The target was a bacterial ester cyclase: MEQFKKNKEFIIEYFAAVSGVAKSRSLMEQFATDQGLIGHVEFFEAAFPKYEVLADEITAEDNRVVVRARFKGTHQGDLAGIPATYKSVEFPFAIGYEVENNKIVNHWLIADQMSLMEQLGATPKAEAVH

The starting binder was a nanobody, numbered sequentially along its chain: QVQLQESGGGLVQAGGSLRLSCTTSGFTFGFDQMSWFRQAPGEEREFVGAIWLRSGTTDYADSVKGRFTISRDNAKNTFYLQMNSLKTEDTAVYYCARLVFRGLFSFTLVWGQGTQVTVSS

Predicted complex (target, then binder):
Amino acid sequence: MEQFKKNKEFIIEYFAAVSGVAKSRSLMEQFATDQGLIGHVEFFEAAFPKYEVLADEITAEDNRVVVRARFKGTHQGDLAGIPATYKSVEFPFAIGYEVENNKIVNHWLIADQMSLMEQLGATPKAEAVH
Amino acid sequence: QVQLQESGGGLVQAGGSLRLSCTTSGFTFGFDQMSWFRQAPGEEREFVGAIWLRSGTTDYADSVKGRFTISRDNAKNTFYLQMNSLKTEDTAVYYCARLVFRGLFSFTLVWGQGTQVTVSS
Repeated sequence: MEQFKKNKEFIIEYFAAVSGVAKSRSLMEQFATDQGLIGHVEFFEAAFPKYEVLADEITAEDNRVVVRARFKGTHQGDLAGIPATYKSVEFPFAIGYEVENNKIVNHWLIADQMSLMEQLGATPKAEAVH
Repeated sequence: QVQLQESGGGLVQAGGSLRLSCTTSGFTFGFDQMSWFRQAPGEEREFVGAIWLRSGTTDYADSVKGRFTISRDNAKNTFYLQMNSLKTEDTAVYYCARLVFRGLFSFTLVWGQGTQVTVSS
């Protein structure tokens, strides 16, 4: 099997393993050595216990895998100073992974932060003073 | 930019104690994570423990729970790793790391230079 197909299957397995379950460091270390990714997953898990990641499109080339996905969770913990709202959210994100030796070693992430903030009711008030 | 500097490493006998320091540039803001990792010769870098700056929540690798404690002095922008009941297996280069957030989805992991800890039997 060509390596990019194996990398794509690995990322599918990773999503299936972490979506909707508690995301401990030990679970993440089964799939990743990228400490930035692990820390960021821990950050969101603390605010959205057992949040889902739903892959909508997956593209792989060489050692890179790009996923267009959705985040789905319920806000049950502090999020950067926003106390738990208990609101459920769903917003899109895109994430690119570099895969080496069946581990995620690097990533980039782009996500719809404004959609998240609007769904939480935390959108900054617009000021019309000029 | 964010910079990290470890200090406090050295030689210590098994059963002894040592305190590592990590000084970070600027103020510690918001919801960053400060963490400690270690790497023994020929091994992968391994997680030791972390503290989330906003919540104060800590987490530790099983191998160090009950023996190591992370603390901070915000006035000095300094984080500590207190290592007690040291074992020869704790011998490693210890690294401070900071997960620096610029937004909820915009972040960078920054590493220090490392400090050597050697535990003799």

Every structure and every effect on binding described here was predicted by computer, not measured.

In round one, the binder's substitutions were glutamine 33 to arginine in the CDR1 loop and leucine 104 to methionine in CDR3. Predicted binding was severely impaired. Gln33 had hydrogen-bonded to the target's Glu42, while Leu104 had rested against target Phe43, Leu79 and Gln113 and made backbone hydrogen bonds to His40 and Gln113. The variant could not be placed reliably on the target, so we had no new contacts to inspect, and neither substitution could be blamed alone.

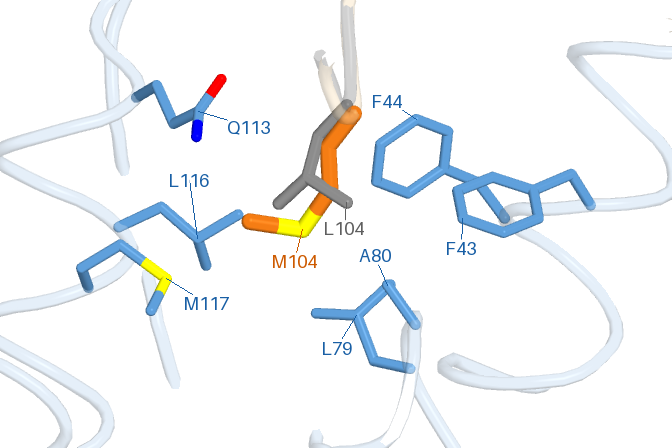
Leucine 104 to methionine near target Phe43, Leu79 and Gln113, with the old side chain gray, the new one orange and target residues blue. Dashes in these pictures mark polar contacts in a single prediction; some don't hold up in repeat predictions, and the text doesn't count them.

Round two returned to the start for two CDR3 substitutions, valine 100 to proline and phenylalanine 107 to proline. With these in place, the binder was expected to bind far worse. Val100 had made no lasting contact, but Phe107 had lain against the target's Gly36, His40 and His107. Again, no dependable complex emerged. Proline restricts the backbone, so the pair may have distorted the loop as well as removing an aromatic ring.

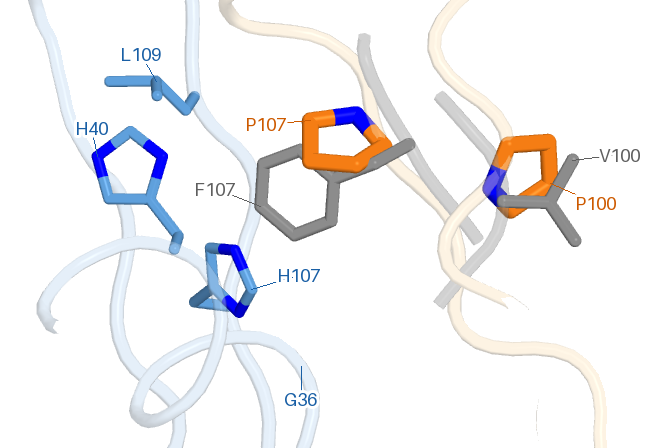
Valine 100 to proline and phenylalanine 107 to proline, with target Gly36, His40 and His107.

The next variant, glycine 103 to serine with phenylalanine 105 to serine in CDR3, showed greatly reduced predicted binding. Gly103 had only grazed target Gln113, whereas Phe105 had nestled among the target's His40, Phe44, Phe91, Leu109, Ala111, Gln113 and Leu116. A small, polar serine probably could not fill that largely hydrophobic pocket, although the new arrangement was uncertain and position 103 may have contributed.

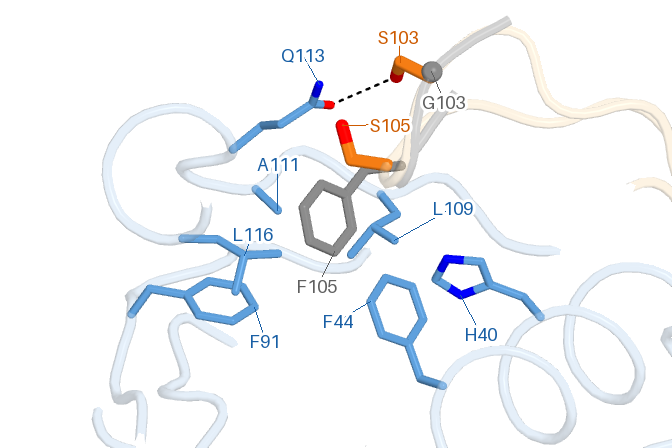
Glycine 103 to serine and phenylalanine 105 to serine, with target Phe44, Phe91, Gln113 and Leu116.

What was modeled in round four was serine 55 to threonine in CDR2 with glycine 103 to asparagine, and it appeared to enhance binding greatly. Ser55 had had no stable partner, but Thr55, with its extra methyl group, leaned on target Asp78. Asn103 only brushed target Gln113, as glycine had, and the binder's Phe105 lost contact with target His40. These modest shifts did not explain so large a gain or reveal which substitution mattered. Both were carried forward in the best design so far.

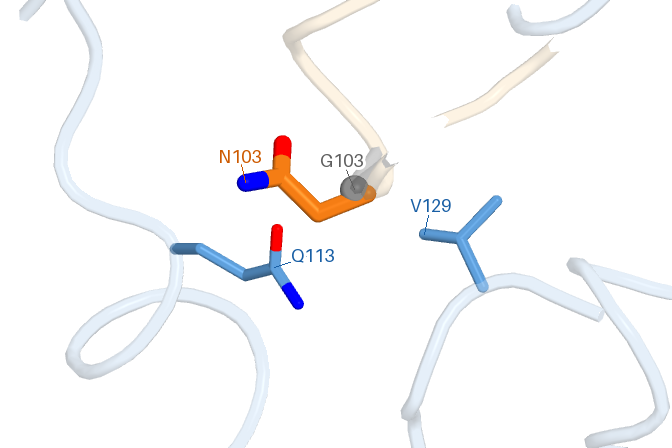
Glycine 103 to asparagine, with target Gln113 and Val129.

Under arginine 54 to serine, made in CDR2 of that new design, predicted binding was impaired. Arg54 had stretched along the target's loop residues Asp78, Ala80 and Gly81, forming a salt bridge with Asp78. Serine scarcely reached that aspartate, which suggested that it was too short to replace the interaction.

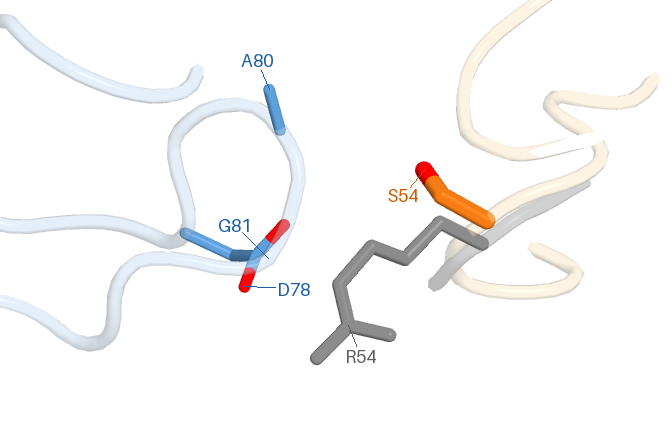
Arginine 54 to serine, with target Asp78, Ala80 and Gly81.

With arginine 54 to phenylalanine instead, the binder was expected to bind worse than the best design so far. The ring still met target Asp78 and Gly81, but the salt bridge and the Ala80 contact were gone, and the binder's Phe31 came away from target Phe43. Bulk alone seemed a poor match for a negatively charged partner.

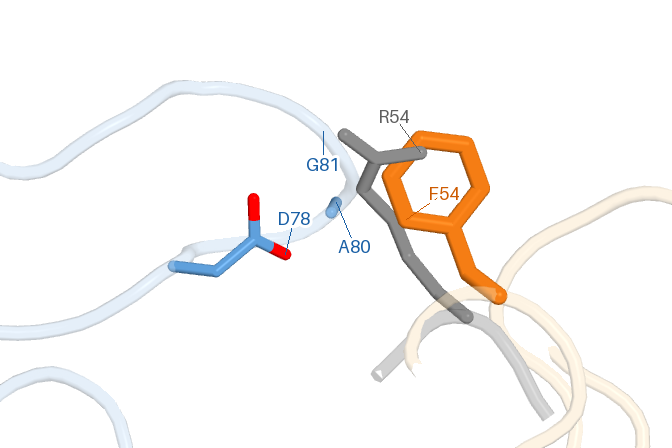
Arginine 54 to phenylalanine, with target Asp78, Ala80 and Gly81.

Round seven's variant, leucine 99 to glutamine with phenylalanine 101 to leucine in CDR3, showed much weaker predicted binding. Leu99 had covered Gly39 on a target helix, and Phe101 had met the neighboring His40 and Phe43. Gln99 only skimmed Gly39 and His40, Leu101 held no consistent contact, and the binder's Phe107 parted from target His107. Added polarity and a missing ring may together have loosened the fit along this helix.

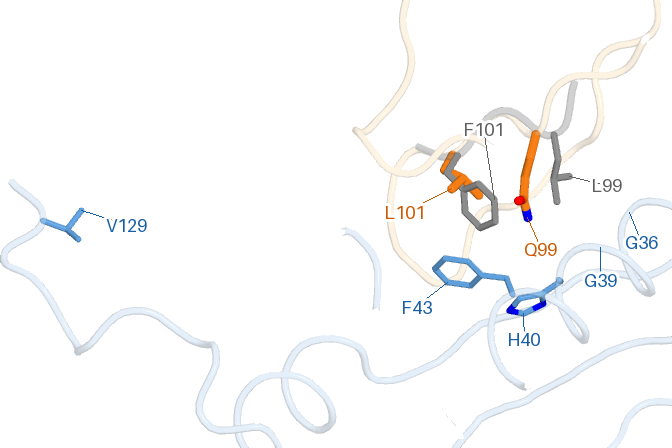
Leucine 99 to glutamine and phenylalanine 101 to leucine, with target Gly39, His40 and Phe43.

Round eight modeled arginine 54 to histidine, which appeared to impair binding severely. His54 settled against target Phe43 and Ala80, giving up arginine's contacts with Asp78 and Gly81. Histidine is shorter and mostly uncharged, and losing Asp78 altogether may explain why it fared worse than serine or phenylalanine.

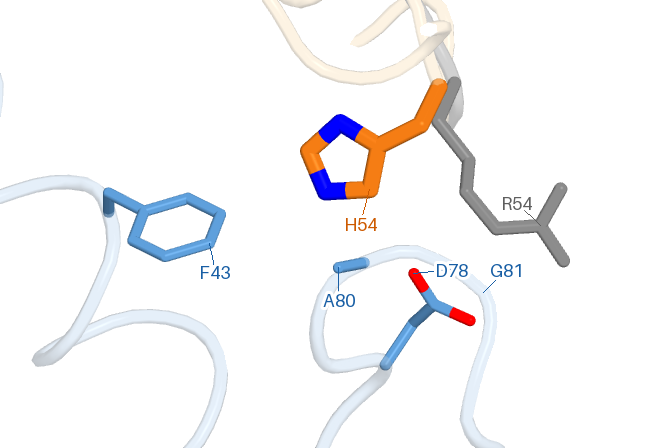
Arginine 54 to histidine, with target Phe43, Asp78 and Ala80.

Under arginine 54 to asparagine, paired with arginine 102 to tyrosine in CDR3, predicted binding was roughly preserved. Asn54 replaced the salt bridge with a hydrogen bond to the same target residue, Asp78, while neither side chain at 102 engaged the target consistently. A polar bond to Asp78 might therefore have mattered more than charge itself, although Tyr102 could have compensated indirectly. The pair was not kept.

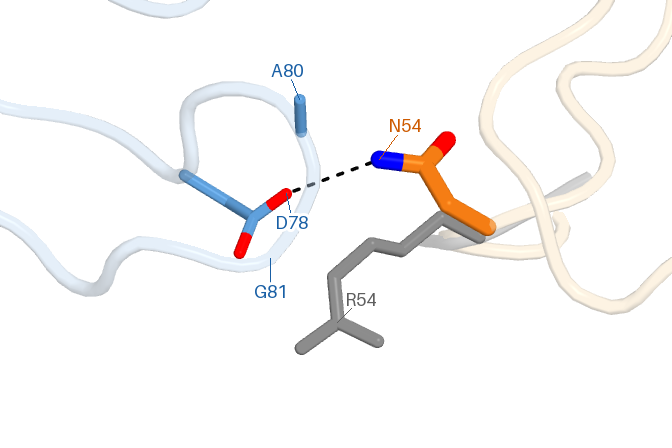
Arginine 54 to asparagine, with target Asp78, Ala80 and Gly81.

With tryptophan 52 to lysine in CDR2, the binder of round ten was expected to bind far worse. Trp52 had laid its broad ring against the target's Glu42 and Phe43. You might have imagined lysine pairing with that glutamate, but it found no lasting partner. The binder's Thr55 also lost target Asp78, and its framework Trp111 lost target Gln35, so the ring probably helped seat the wider interface.

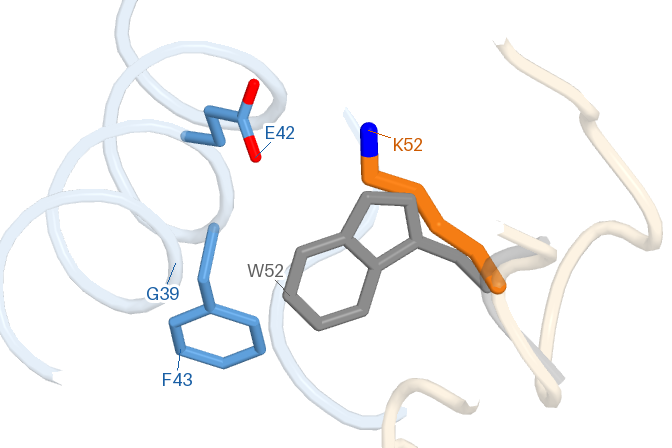
Tryptophan 52 to lysine, with target Gly39, Glu42 and Phe43.

The variant combining phenylalanine 31 to histidine in CDR1 with leucine 99 to glutamate showed sharply reduced predicted binding. His31 kept target Phe43 but lost Ala80, and Glu99 still sat over target Gly39. Elsewhere, the binder's Trp52, Arg54 and Thr55 lost their respective contacts with target Phe43, Ala80 and Asp78. Burying a charge against glycine could have been costly, but that effect was not isolated.

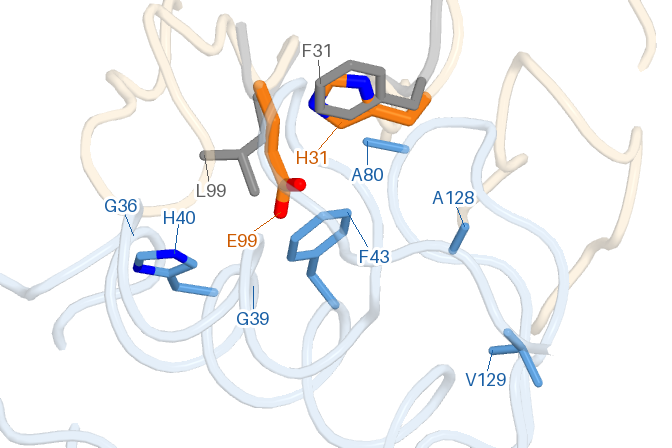
Phenylalanine 31 to histidine and leucine 99 to glutamate, with target Gly39, Phe43 and Ala80.

What was modeled next was phenylalanine 31 to valine, and it appeared to leave binding essentially unaffected. Valine reached both target Phe43 and Ala80, as the ring had, so a smaller hydrophobic side chain seemed sufficient. The binder's Thr55 lost target Asp78 at no evident cost, a reason for caution about crediting that contact in round four. The best design so far retained Phe31.

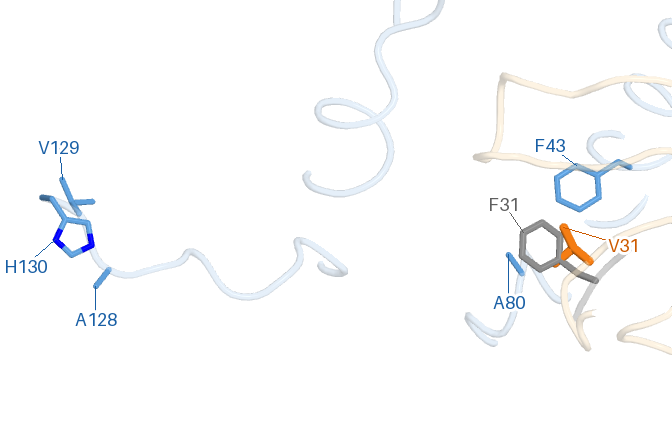
Phenylalanine 31 to valine, with target Phe43, Ala80 and Val129.

Under phenylalanine 29 to glutamate and aspartate 32 to asparagine, both in CDR1, predicted binding was badly impaired. Neither position held on to the target before or after, so their own contacts offered no explanation. Yet the binder's Arg54, Thr55 and Phe101 lost target Ala80, Asp78 and His40, respectively. Perhaps the original residues supported the shape of the binding loops from within.

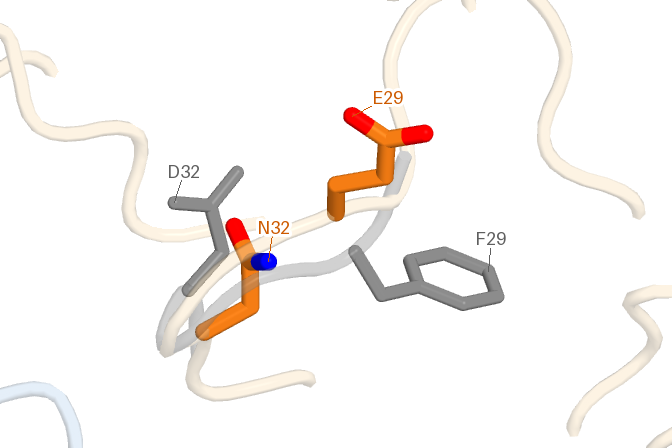
Phenylalanine 29 to glutamate and aspartate 32 to asparagine, with no target residue near enough to draw.

With leucine 99 to tryptophan, in round fourteen, the binder was expected to bind much worse. Leucine had fitted against target Gly39, whereas the tryptophan variant yielded no trustworthy placement. Glycine lets a partner come very close to a helix, and there may have been no room for a large double ring.

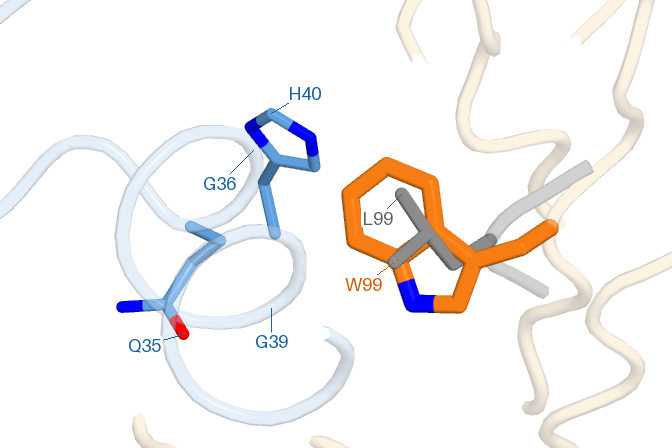
Leucine 99 to tryptophan, with target Gln35, Gly36, Gly39 and His40.

The phenylalanine 107 to histidine variant showed improved predicted binding. The binder's new His107 touched the same residues as before, Gly36, His40 and the target's own His107. Histidine kept a flat ring while adding polar nitrogens, which may have suited those two target histidines, although no new hydrogen bond appeared. Target His40 even lost its contact with binder Phe101 and its hydrogen bond to the Leu104 backbone, so the contacts alone did not explain the gain. This became the best design so far.

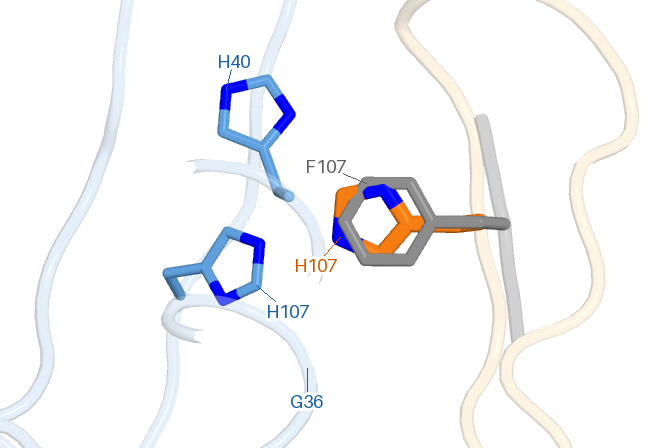
Phenylalanine 107 to histidine, with target Gly36, His40 and His107.

Round sixteen modeled tryptophan 52 to methionine with arginine 54 to leucine on that design, and the pair appeared to impair binding greatly. Trp52 had spanned target Gly39, Glu42 and Phe43, but methionine hardly reached Phe43. Leu54 retained only target Ala80, without Gly81 or the Asp78 salt bridge. Hydrophobicity alone seemed unable to stand in for a broad ring and a polar partner.

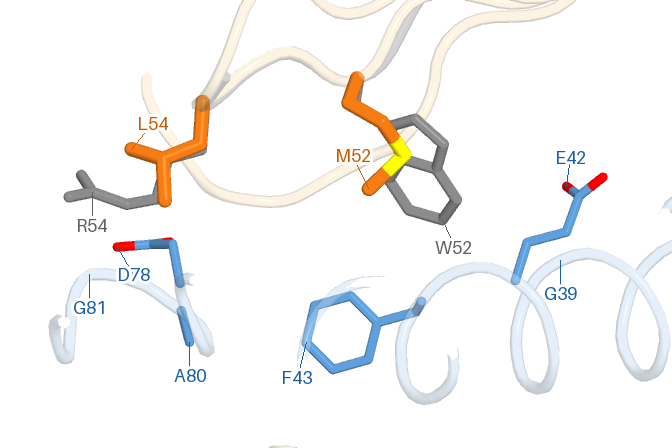
Tryptophan 52 to methionine and arginine 54 to leucine, with target Glu42, Phe43, Asp78 and Ala80.

Under arginine 54 to phenylalanine with histidine 107 to proline, predicted binding was impaired. Phe54 touched only target Asp78, with no salt bridge, and Pro107 kept target His40 but lost Gly36 and His107. The binder's Phe101 and the Leu104 backbone regained their interactions with target His40, apparently too little to offset those losses.

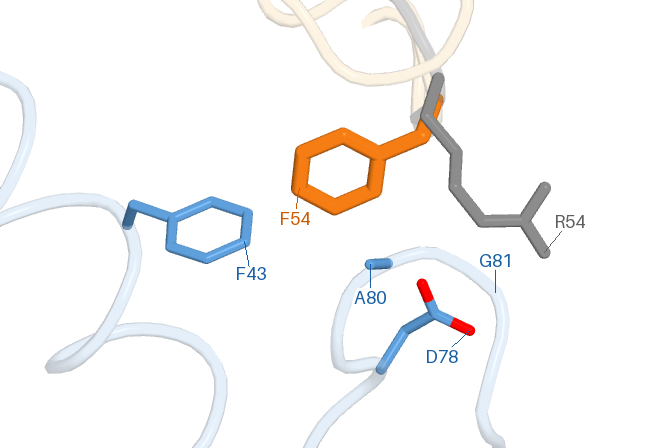
Arginine 54 to phenylalanine, with target Phe43, Asp78, Ala80 and Gly81.

With leucine 104 to threonine and phenylalanine 105 to asparagine, the binder was expected to bind far worse than the best design so far. Leu104 had met target Phe43, Leu79 and Gln113, and Phe105 had filled the pocket around target Phe44 and Phe91. No reliable complex was obtained, plausibly because smaller, polar side chains suited this oily surface poorly.

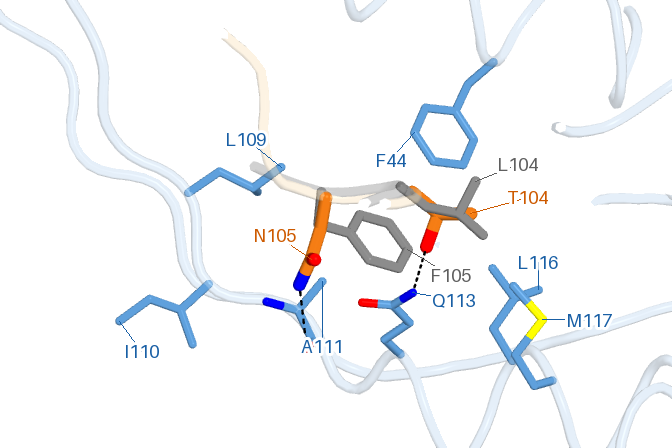
Leucine 104 to threonine and phenylalanine 105 to asparagine, with target Phe44, Leu109, Gln113 and Leu116.

The best design overall carried serine 55 to threonine, glycine 103 to asparagine and phenylalanine 107 to histidine. It had a confidently modeled interface and was predicted to bind far better than the start.

Its sequence was: QVQLQESGGGLVQAGGSLRLSCTTSGFTFGFDQMSWFRQAPGEEREFVGAIWLRTGTTDYADSVKGRFTISRDNAKNTFYLQMNSLKTEDTAVYYCARLVFRNLFSHTLVWGQGTQVTVSS

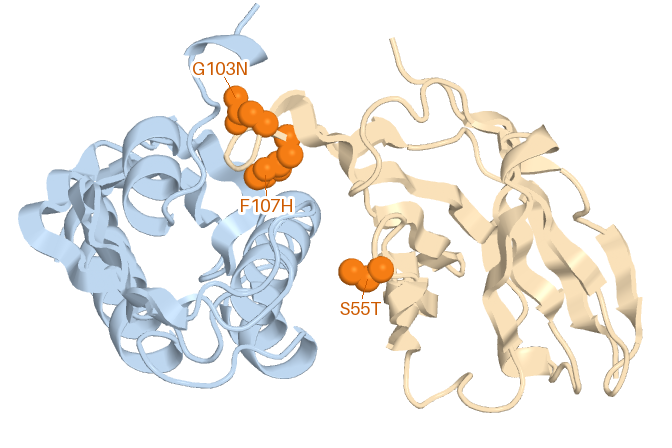
The whole final complex, with the target pale blue, the binder pale orange and the side chains that differ from the start as orange spheres.

So what did this target want from a binder? The predictions favored hydrophobic residues in CDR3, with Phe105 in the pocket around target Phe44 and Phe91, and Leu104 and Phe101 against target Phe43, although each was only ever changed alongside another position. Along the target's helix, they favored the broad ring of Trp52 and a medium-sized, nonpolar Leu99. At binder position 54 they favored a polar partner for target Asp78, arginine or possibly asparagine, and at 107 a histidine over phenylalanine. Position 31 accepted either phenylalanine or valine, while Thr55 and Asn103 earned their place only as a pair.

The predictions argued against small polar residues at binder positions 104 and 105, against extra bulk and probably polarity at 99, and against losing the ring at 52 or the polar bond from 54. Designs with prolines in CDR3 also fared poorly, as did the one that replaced Phe29 and Asp32, even though neither residue had a lasting contact with the target.